# Substitutions in an antibody Fv against a bacterial dehydratase

The target was a putative bacterial pterin-4-alpha-carbinolamine dehydratase: MEKLSVTEIETKLKTLDSWEYIDGAIETSLEFGNFKEAFATMTRIAFECELQGHHPDWSNVYKSLNIRLNTHDAGGVTEKDFKLAKAIENIVFGE

The starting Fv, numbered sequentially along each chain, was: VH: QVQLVQSGAEVKKPGASVKVSCKASGYTLGIFYINWMRQAPGQGLEWMGWINFYFGSTTYADKFQGRVTFTLDTSISTAYMELSRLRSDDTAVYYCARLDIGTQRFDYWGQGTLVTVSS VL: DVVMTQSPLSLPVTLGQPASISCRSSQSLVNSFGQTLLHWYLQKPGQSPQLLIYLVSRRASGVPDRFSGSGSGTDFTLKISRVEAEDVGVYYCMQYLDMRSTFGQGTKLEIK

Here is the predicted structure of the unmutated complex.
């Protein structure tokens, strides 16, 4: 899997609502109304990660969730990261 | 794309209640929050609270706690705001808006619902 | 309870001239991710509010680049480099820290 150029990443980010390219990864930060909603959303995302065979570097503190995606084997961001990011957006925003 | 359509204008007497609807369309199942604001004539915007459209959880601004109730009917993709024990100073345009949970901004607004409270 | 204070509350401006609106918060608006949760809305006469600037300085889709936002700490500014007739309306700053919101009082921009 080939890593994408910065130009390619910036072009693909235009198709996403809340992601940025930071330090070799695409990243989003989400705030929920409470912990149960954050955890339930993480659970829905986790099933999609298993379906795709691709997993984020993510952290949750209380009702806050940070999600970072890159492809370690490629040393950067790849198409796999954008495929997962799109699925996450569908789960979170429902569009 | 997401669209929020609110119910029509209402005229109420003091002491009554009003229930305003906000129907969401143009989306699939997702987790998002509908916020409610109001604006009295000639006045600024005032936040009333939110309801989670998927889970039904709510938060109310302190000023409205005890008088406002948010509900939803997921079968018709509609959120409701009910304000009880109406006073003349509750005369306002009431807005619903969708919160973007990534940046905490209101990206889609309903058209507003005028509620007039007069004797 | 975060208090948002705007100045001026009334802003008459000559067409083509710059305009500046100040917004001050009673506390920091920075969340645990380092984002500053300060947004600006424009409400044109007879319309619902519309998003203008989010996260201090990011323009919403379709907003002309004559609009800019800046600020840090508790002090924030919205600037219009050259005011046009379509810019008439009431400008609100808004914060959304900890899933609770408050608005500034609004600044009414008029062409004089």
């Amino acid at each position: 899997m080939e890593k994408l150029s910065v130009t390619e990443i910036e072009t693909k980010l235009k198709t996403l609502d809340s992601w940025e390219y930071i330090d070799g990864a695409i990243e989003t930060s989400l705030e929920f109304g409470n912990f149960k909603e954050a955890f339930a959303t993480m659970t829905r995302i986790a099933f999609e990660c298993e379906l795709q065979g691709h997993h984020p570097d993510w952290s949750n503190v209380y009702k806050s969730l940070n999600i970072r995606l890159n492809t370690h084997d490629a040393g950067g961001v790849t198409e796999k990261d954008f495929k997962l990011a799109k699925a996450i957006e569908n789960i979170v925003f429902g569009e | 794309q997401v669209q929020l359509v609110q119910s029509g204008a209402e005229v109420k007497k003091p002491g009554a209640s009003v229930k305003v609807s906000c129907k969401a369309s143009g989306y699939t199942l997702g987790i998002f929050y509908i916020n409610w604001m109001r604006q009295a004539p000639g006045q600024g915007l005032e936040w009333m609270g939110w309801i989670n459209f998927y889970f039904g959880s709510t938060t109310y601004a302190d000023k409205f706690q005890g008088r406002v109730t948010f509900t939803l009917d997921t079968s018709i993709s509609t959120a409701y705001m009910e304000l009880s024990r109406l006073r003349s100073d509750d005369t306002a345009v009431y807005y619903c808006a969708r919160l973007d949970i990534g940046t905490q901004r209101f990206d889609y607004w309903g058209q507003g619902t005028l509620v007039t409270v007069s004797s | 309870d975060v208090v948002m204070t705007q100045s001026p509350l009334s802003l008459p401006v000559t067409l083509g001239q710059p305009a500046s609106i100040s917004c001050r918060s009673s506390q920091s608006l920075v969340n645990s991710f380092g984002q500053t949760l300060l947004h600006w809305y424009l409400q044109k006469p007879g319309q619902s509010p519309q998003l203008l600037i989010y996260l201090v300085s990011r323009r919403a889709s379709g907003v002309p680049d004559r609009f800019s936002g800046s600020g840090s700490g508790t002090d924030f500014t919205l600037k219009i480099s050259r005011v046009e007739a379509e810019d008439v309306g009431v400008y609100y700053c808004m914060q959304y820290l900890d899933m609770r919101s408050t608005f500034g009082q609004g600044t009414k921009l008029e062409i004089k």

All structures and binding effects here were computed, so experiments might show something different.

1. The first variant combined heavy Phe32Leu and Phe55Glu with light Phe33His and Arg58Lys. In the starting design, the initial reference, heavy Phe32 grazed target Val92 and heavy Phe55 lay against target Glu37 and Ala40. Light Phe33 covered target Ser29, Ser64, Leu65 and Asn66, while light Arg58 formed a salt bridge with target Glu20. The variant ranked far lower. No reliable pose emerged, but a carboxylate beside target Glu37 may have been repelled.

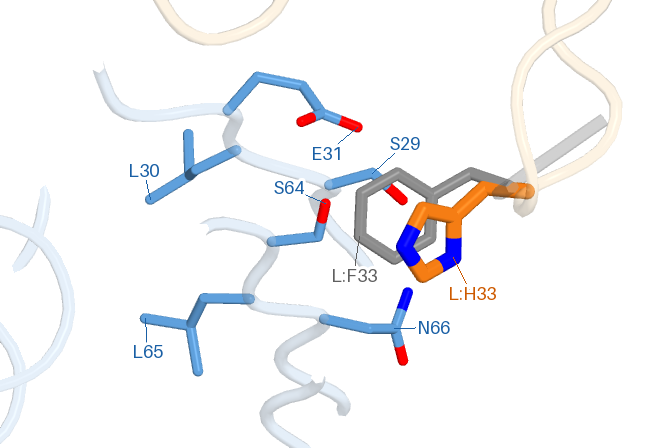
Light Phe33His is overlaid on the reference pose near target Ser29 and Leu65, with the old side chain gray, the new one orange and target residues blue. Dashes in these pictures mark polar contacts in a single prediction; the discussion ignores those that don't recur across predictions.

2. Heavy Phe55Val and Ser57Thr altered residues that respectively packed against and hydrogen-bonded to target Glu37. Predicted binding was reduced. The Fv could not be placed with confidence, so a poor fit of beta-branched side chains here was only a possibility.

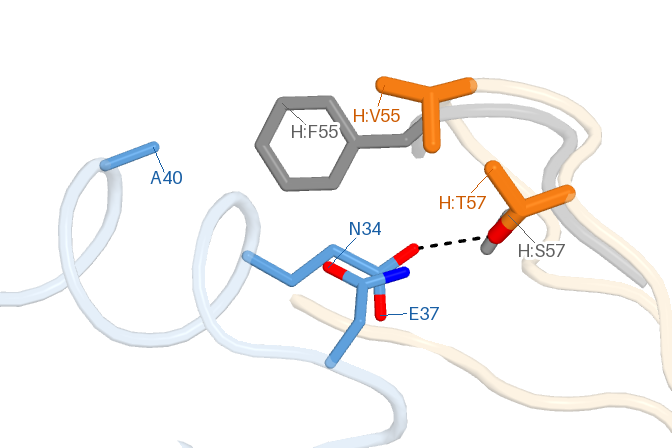
Heavy Phe55Val and Ser57Thr are shown with target Asn34, Glu37 and Ala40.

3. Heavy Gly30Tyr, Tyr33Leu and Phe55Tyr accompanied light Phe33Leu. Heavy Gly30 had skimmed target residues 91–94, and heavy Tyr33 had hydrogen-bonded to target Glu37 and the Gly33 backbone. The set was predicted to be very damaging. Its pose was uncertain, though leucine could not have supplied tyrosine's side-chain hydrogen bonds.

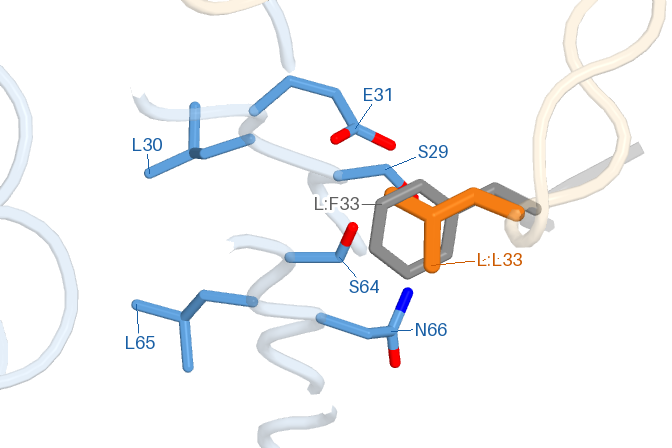
Light Phe33Leu is overlaid on the reference pose beside target Ser64, Leu65 and Asn66.

4. Next came heavy Ser57Ala and Tyr108Val with light Phe33Tyr and Arg58Leu. Heavy Tyr108 had no stable partner, whereas heavy Ser57 and light Arg58 engaged target Glu37 and Glu20. Predicted binding fell sharply. No dependable pose resulted, but removing polar partners from those glutamates was a plausible cost.

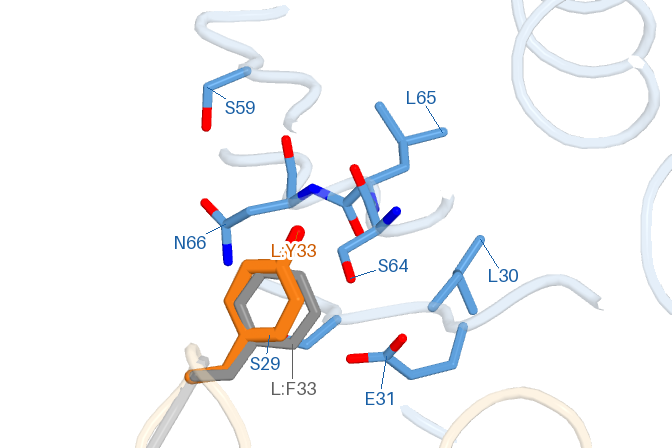
Light Phe33Tyr is overlaid on the reference pose near target Ser59 and Asn66.

5. This variant carried heavy Tyr27Ile, Ser57Asp, Ile101Asp and Gly102Ile. Heavy Ile101 had rested on target Phe32, Val92 and Phe93 and shared a backbone hydrogen bond with target Glu31, while heavy Gly102 brushed target Ser29 and Leu30. It ranked far below the reference. The geometry was unresolved, but aspartates probably suited neither that hydrophobic patch nor the vicinity of target Glu37.

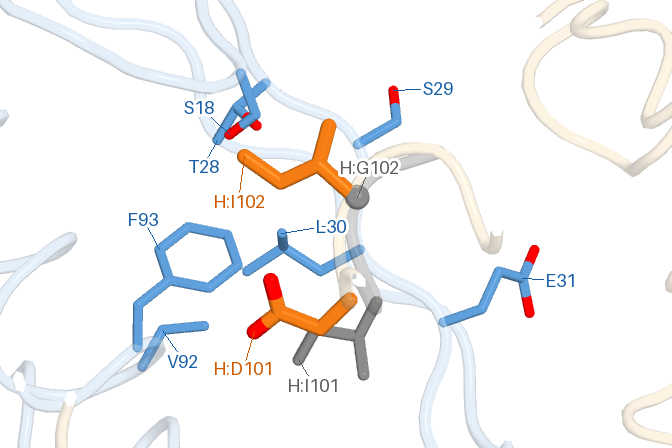
Heavy Ile101Asp and Gly102Ile are overlaid on the reference pose near target Glu31, Val92 and Phe93.

6. Heavy Ser57His and light Phe33Trp enlarged the residues facing target Glu37 and target residues 64–66, respectively. The modelled interface deteriorated greatly. Crowding was conceivable, although there was no trustworthy pose to show it.

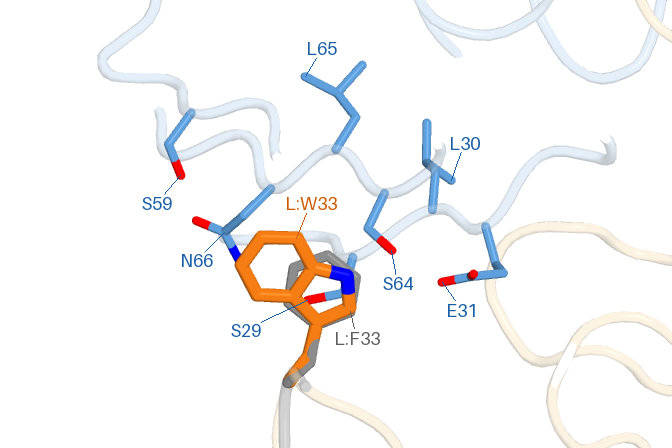
Light Phe33Trp appears with target Ser29, Ser64 and Leu65.

7. Heavy Gly30Ser, Ile31Val, Asn52Pro and Tyr54Trp came together. Heavy Ile31 had touched target Thr41, heavy Asn52 had hydrogen-bonded to target Glu37, and heavy Tyr54 had just reached target Arg44. The variant ranked lower. Its placement was unclear, but proline, which lacks a hydrogen-bond donor and constrains the backbone, may have disturbed CDR-H2.

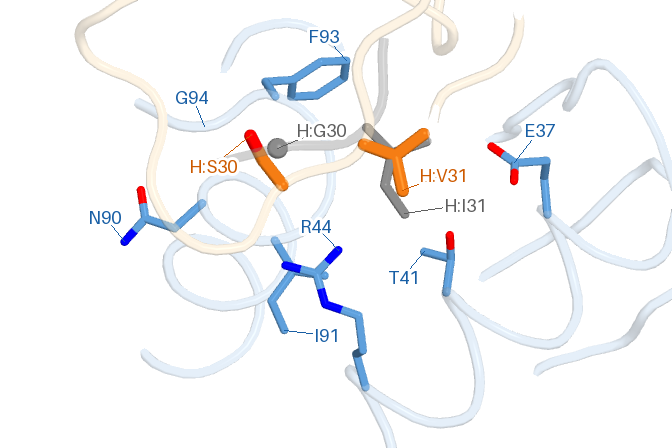
Heavy Ile31Val and Gly30Ser are shown near target Thr41, Ile91 and Gly94.

8. Heavy Thr103Ile and Phe106Lys changed CDR-H3 residues that had no lasting target contact. Predicted binding was greatly improved, and this variant became the reference. Heavy Ile103 packed against target Ser18, Thr28 and Ser29, and heavy Lys106 formed a salt bridge with target Asp17. Light Asn31 also gained a hydrogen bond to target Glu31, although heavy Ile101 lost its packing with target Phe32 and Val92. Engaging fresh surface probably outweighed the losses, but neither substitution was tested alone.

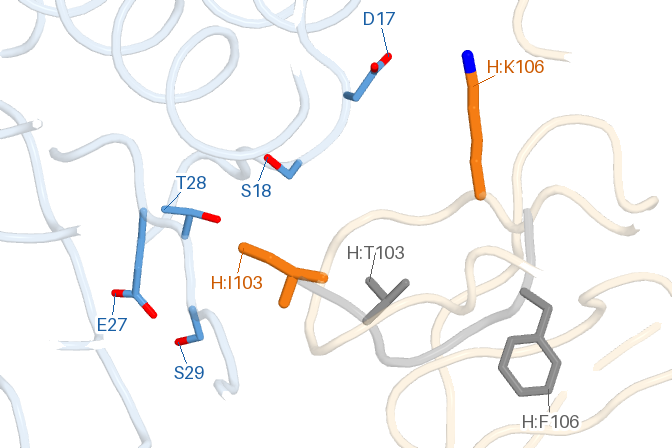
Heavy Thr103Ile and Phe106Lys appear with target Asp17, Ser18, Thr28 and Ser29.

9. Heavy Tyr54Leu replaced a ring now lying against target Arg44, and light Arg58Ser replaced the salt-bridge partner of target Glu20. The pair was predicted to be damaging. Heavy Leu54 scarcely reached the arginine, and light Ser58 made no stable contact. The shorter side chains apparently gave up more than a new salt bridge between heavy Lys106 and target Glu95 restored.

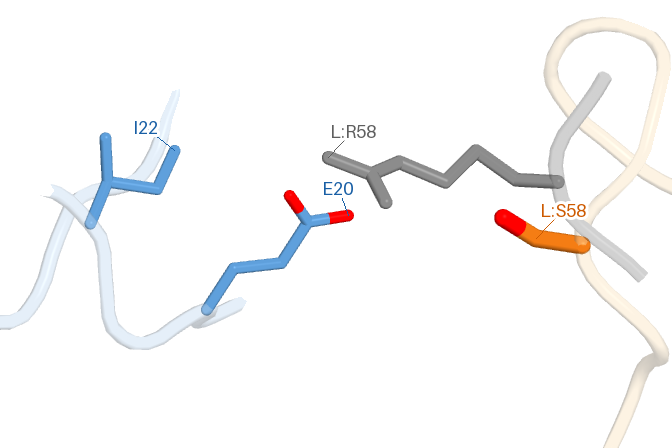
Light Arg58Ser is shown beside target Glu20 and Ile22.

10. Heavy Tyr33Gly was paired with light Asp98Ser. The tyrosine had covered target Phe32, Gly33 and Glu37, and the aspartate's backbone had hydrogen-bonded to target Lys63. The modelled interface deteriorated. Heavy Gly33 had no consistent partner, light Ser98 made only glancing contact, and heavy Asn52 let go of target Glu37, suggesting that the ring had also supported its neighbors.

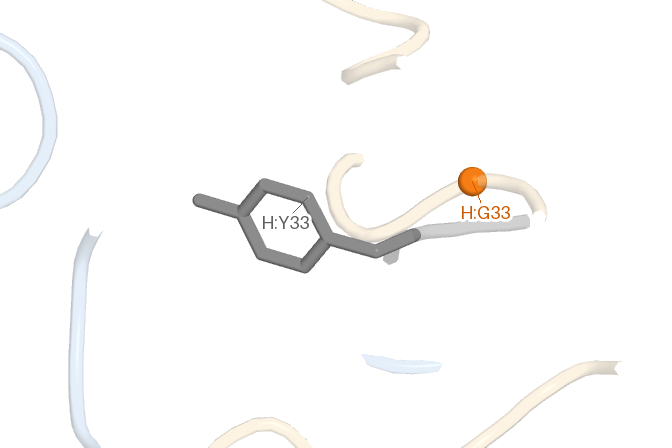
Heavy Tyr33Gly is shown with the reference laid onto the new pose and no target residue near enough to draw.

11. Heavy Ile31Glu and Tyr33Val replaced the isoleucine against target Thr41 and Arg44 and the tyrosine bonded to target Gly33 and Glu37. Predicted binding was severely reduced. No convincing pose was found; any attraction between the new glutamate and target Arg44 presumably failed to offset lost packing and hydrogen bonding.

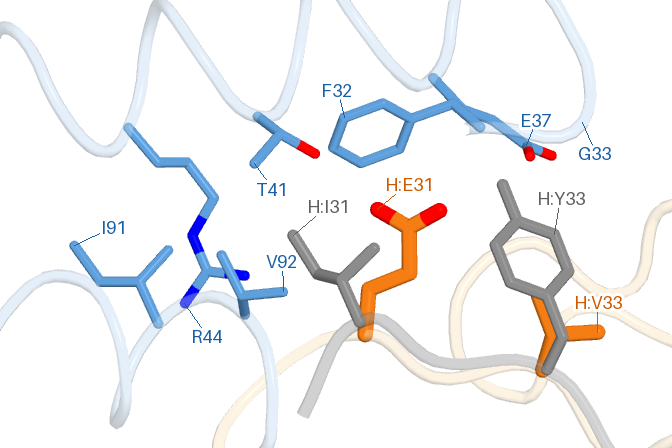
Heavy Ile31Glu and Tyr33Val are overlaid on the reference pose near target Glu37, Thr41 and Arg44.

12. Heavy Tyr27Phe and light Leu37Ile altered residues that respectively grazed target Phe93 and leaned on target Glu31. Predicted binding was essentially unchanged, and the reference was kept. Heavy Phe27 stayed peripheral and light Ile37 lost its contact, while heavy Ile101 regained target Phe32 and Val92. Gains and losses may have cancelled.

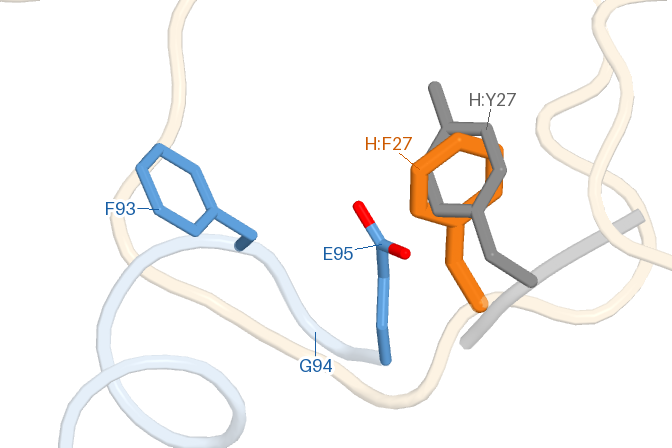
Heavy Tyr27Phe appears beside target Phe93, Gly94 and Glu95.

13. Heavy Phe32Tyr, Thr58Ala, Ile101Leu and Gln104Ile were introduced together. The phenylalanine had brushed target Val92 and Phe93, the threonine had no stable contact, the isoleucine bonded to the target Glu31 backbone, and the glutamine lay against target Phe93. The variant ranked higher and became the reference. Heavy Tyr32 nestled among target Leu30, Phe32, Val92 and Phe93, its hydroxyl bonding to the target Glu31 backbone. Heavy Ile104 lay along target Ser18, Trp19 and Glu20, with a backbone hydrogen bond to that serine. Heavy Leu101 kept the existing backbone bond and heavy Ala58 remained unengaged, so heavy positions 32 and 104 were the likelier contributors, though neither was isolated.

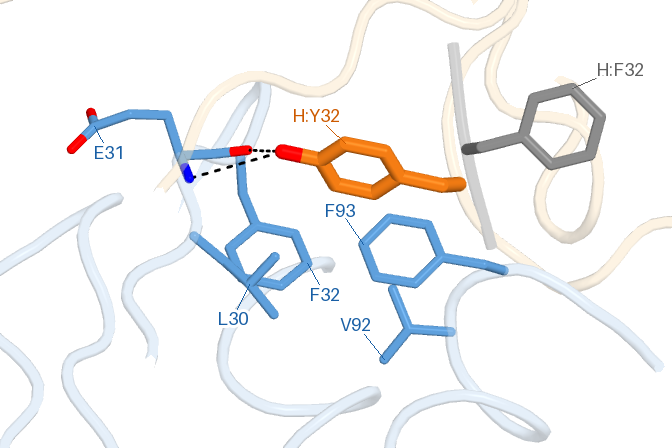
Heavy Phe32Tyr is shown among target Leu30, Glu31, Phe32, Val92 and Phe93.

14. Heavy Trp50Leu and light Met99Asn changed residues that met at target Gly33, the methionine also touching target Glu31 and Phe32. This was predicted to be damaging. Heavy Leu50 lost contact, light Asn99 no longer reached target Glu31, and the backbone bond from heavy Leu101 disappeared. Large nonpolar side chains probably enclosed this stretch better.

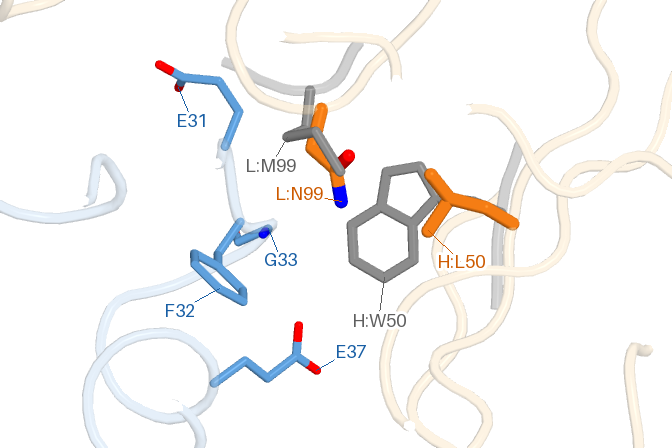
Light Met99Asn and heavy Trp50Leu appear with target Glu31, Phe32 and Gly33.

15. Heavy Tyr32Ile replaced the ring lodged among target Leu30, Phe32, Val92 and Phe93, while light Ser32Tyr enlarged a residue touching target Val61. The modelled interface deteriorated markedly. Heavy Ile32 retained only target Phe93, whereas light Tyr32 still met target Val61. That pointed to the lost heavy-chain ring and hydroxyl as the likelier cause.

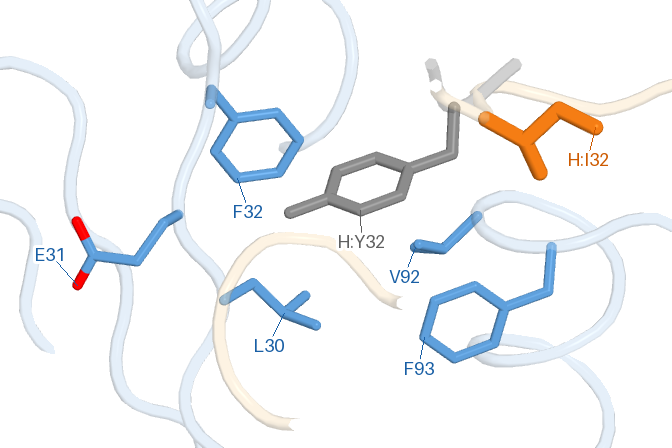
Heavy Tyr32Ile is shown with target Leu30, Phe32, Val92 and Phe93.

16. Heavy Ile103Ser was combined with light Phe33Asn. The isoleucine had contacted target Glu20, Thr28 and Ser29, and the phenylalanine had spanned target residues 59–61 and 64–66. The variant ranked far lower. Heavy Ser103 held only target Ser29, adding a backbone hydrogen bond, and light Asn33 touched only target Ser64. Small polar residues seemingly could not replace the broad packing.

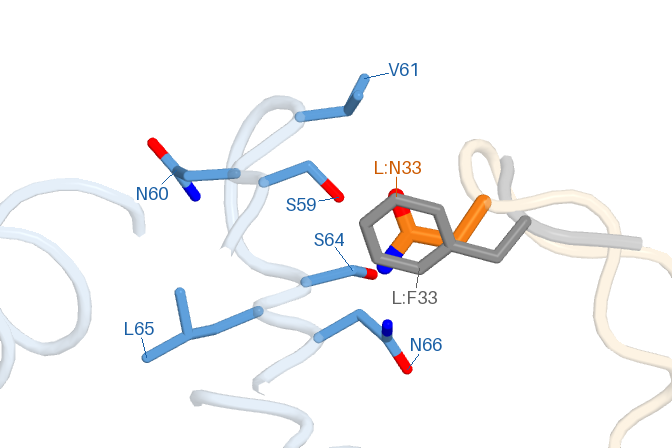
Light Phe33Asn appears near target Ser59, Val61, Ser64 and Asn66.

17. Heavy Ile31Val and Asn52Pro returned as a pair. The isoleucine now contacted target Thr41, Ile91 and Val92, and the asparagine rested against target Glu37. Predicted binding was greatly reduced. With no reliable pose, contacts could not explain the result, though its direction matched variant 7.

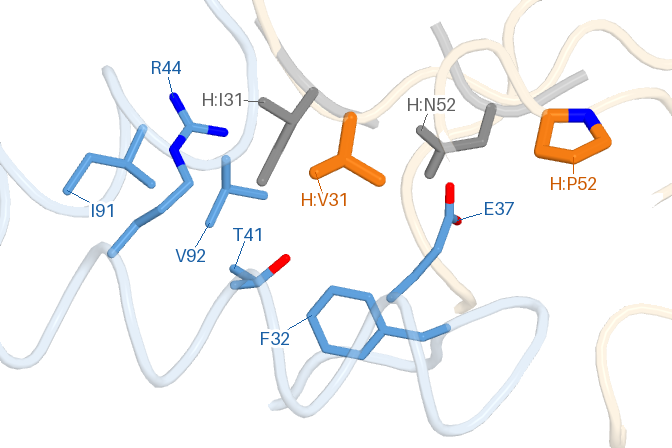
Heavy Ile31Val and Asn52Pro are shown with target Glu37, Thr41, Ile91 and Val92.

The best design was variant 13, carrying heavy Phe32Tyr, Thr58Ala, Ile101Leu, Thr103Ile, Gln104Ile and Phe106Lys. It ranked far above the start, and its interface was predicted with moderate confidence. Its sequence was: VH: QVQLVQSGAEVKKPGASVKVSCKASGYTLGIYYINWMRQAPGQGLEWMGWINFYFGSATYADKFQGRVTFTLDTSISTAYMELSRLRSDDTAVYYCARLDLGIIRKDYWGQGTLVTVSS VL: DVVMTQSPLSLPVTLGQPASISCRSSQSLVNSFGQTLLHWYLQKPGQSPQLLIYLVSRRASGVPDRFSGSGSGTDFTLKISRVEAEDVGVYYCMQYLDMRSTFGQGTKLEIK

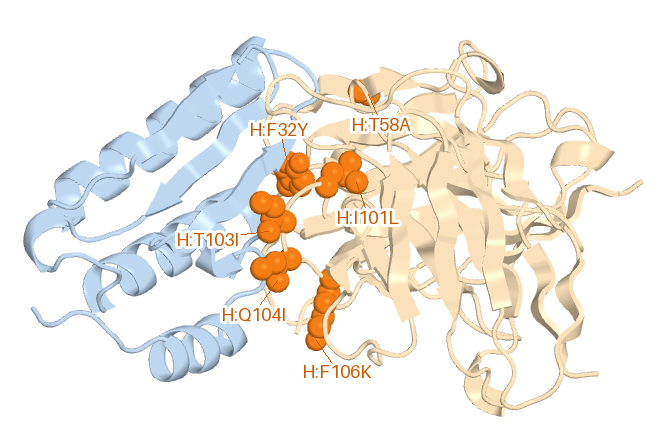
The final complex is shown with the target pale blue, the binder pale orange and side chains that differ from the start as orange spheres.

Against this target, the predictions favored tyrosines at heavy 32 and 33, each combining ring packing with hydrogen bonding: the first at the hydrophobic patch around target Phe93, the second at target Gly33 and Glu37. They also favored isoleucines at heavy 103 and 104, against target residues 18–20, Thr28 and Ser29. Heavy Lys106 arrived with a large predicted gain, but its salt bridge was absent from the final model. The best-ranked designs retained bulky side chains at heavy Ile31, Trp50 and Phe55 and light Phe33 and Met99, small neutral polar ones at heavy Asn52 and Ser57, and the positive charge of light Arg58 opposite target Glu20.

The predictions disfavored acidic residues near target Glu37 or the hydrophobic patch, proline at heavy 52, any tested replacement of light Phe33, and trimming the aromatic contacts. Because every variant combined substitutions, these preferences for individual positions remained inferences.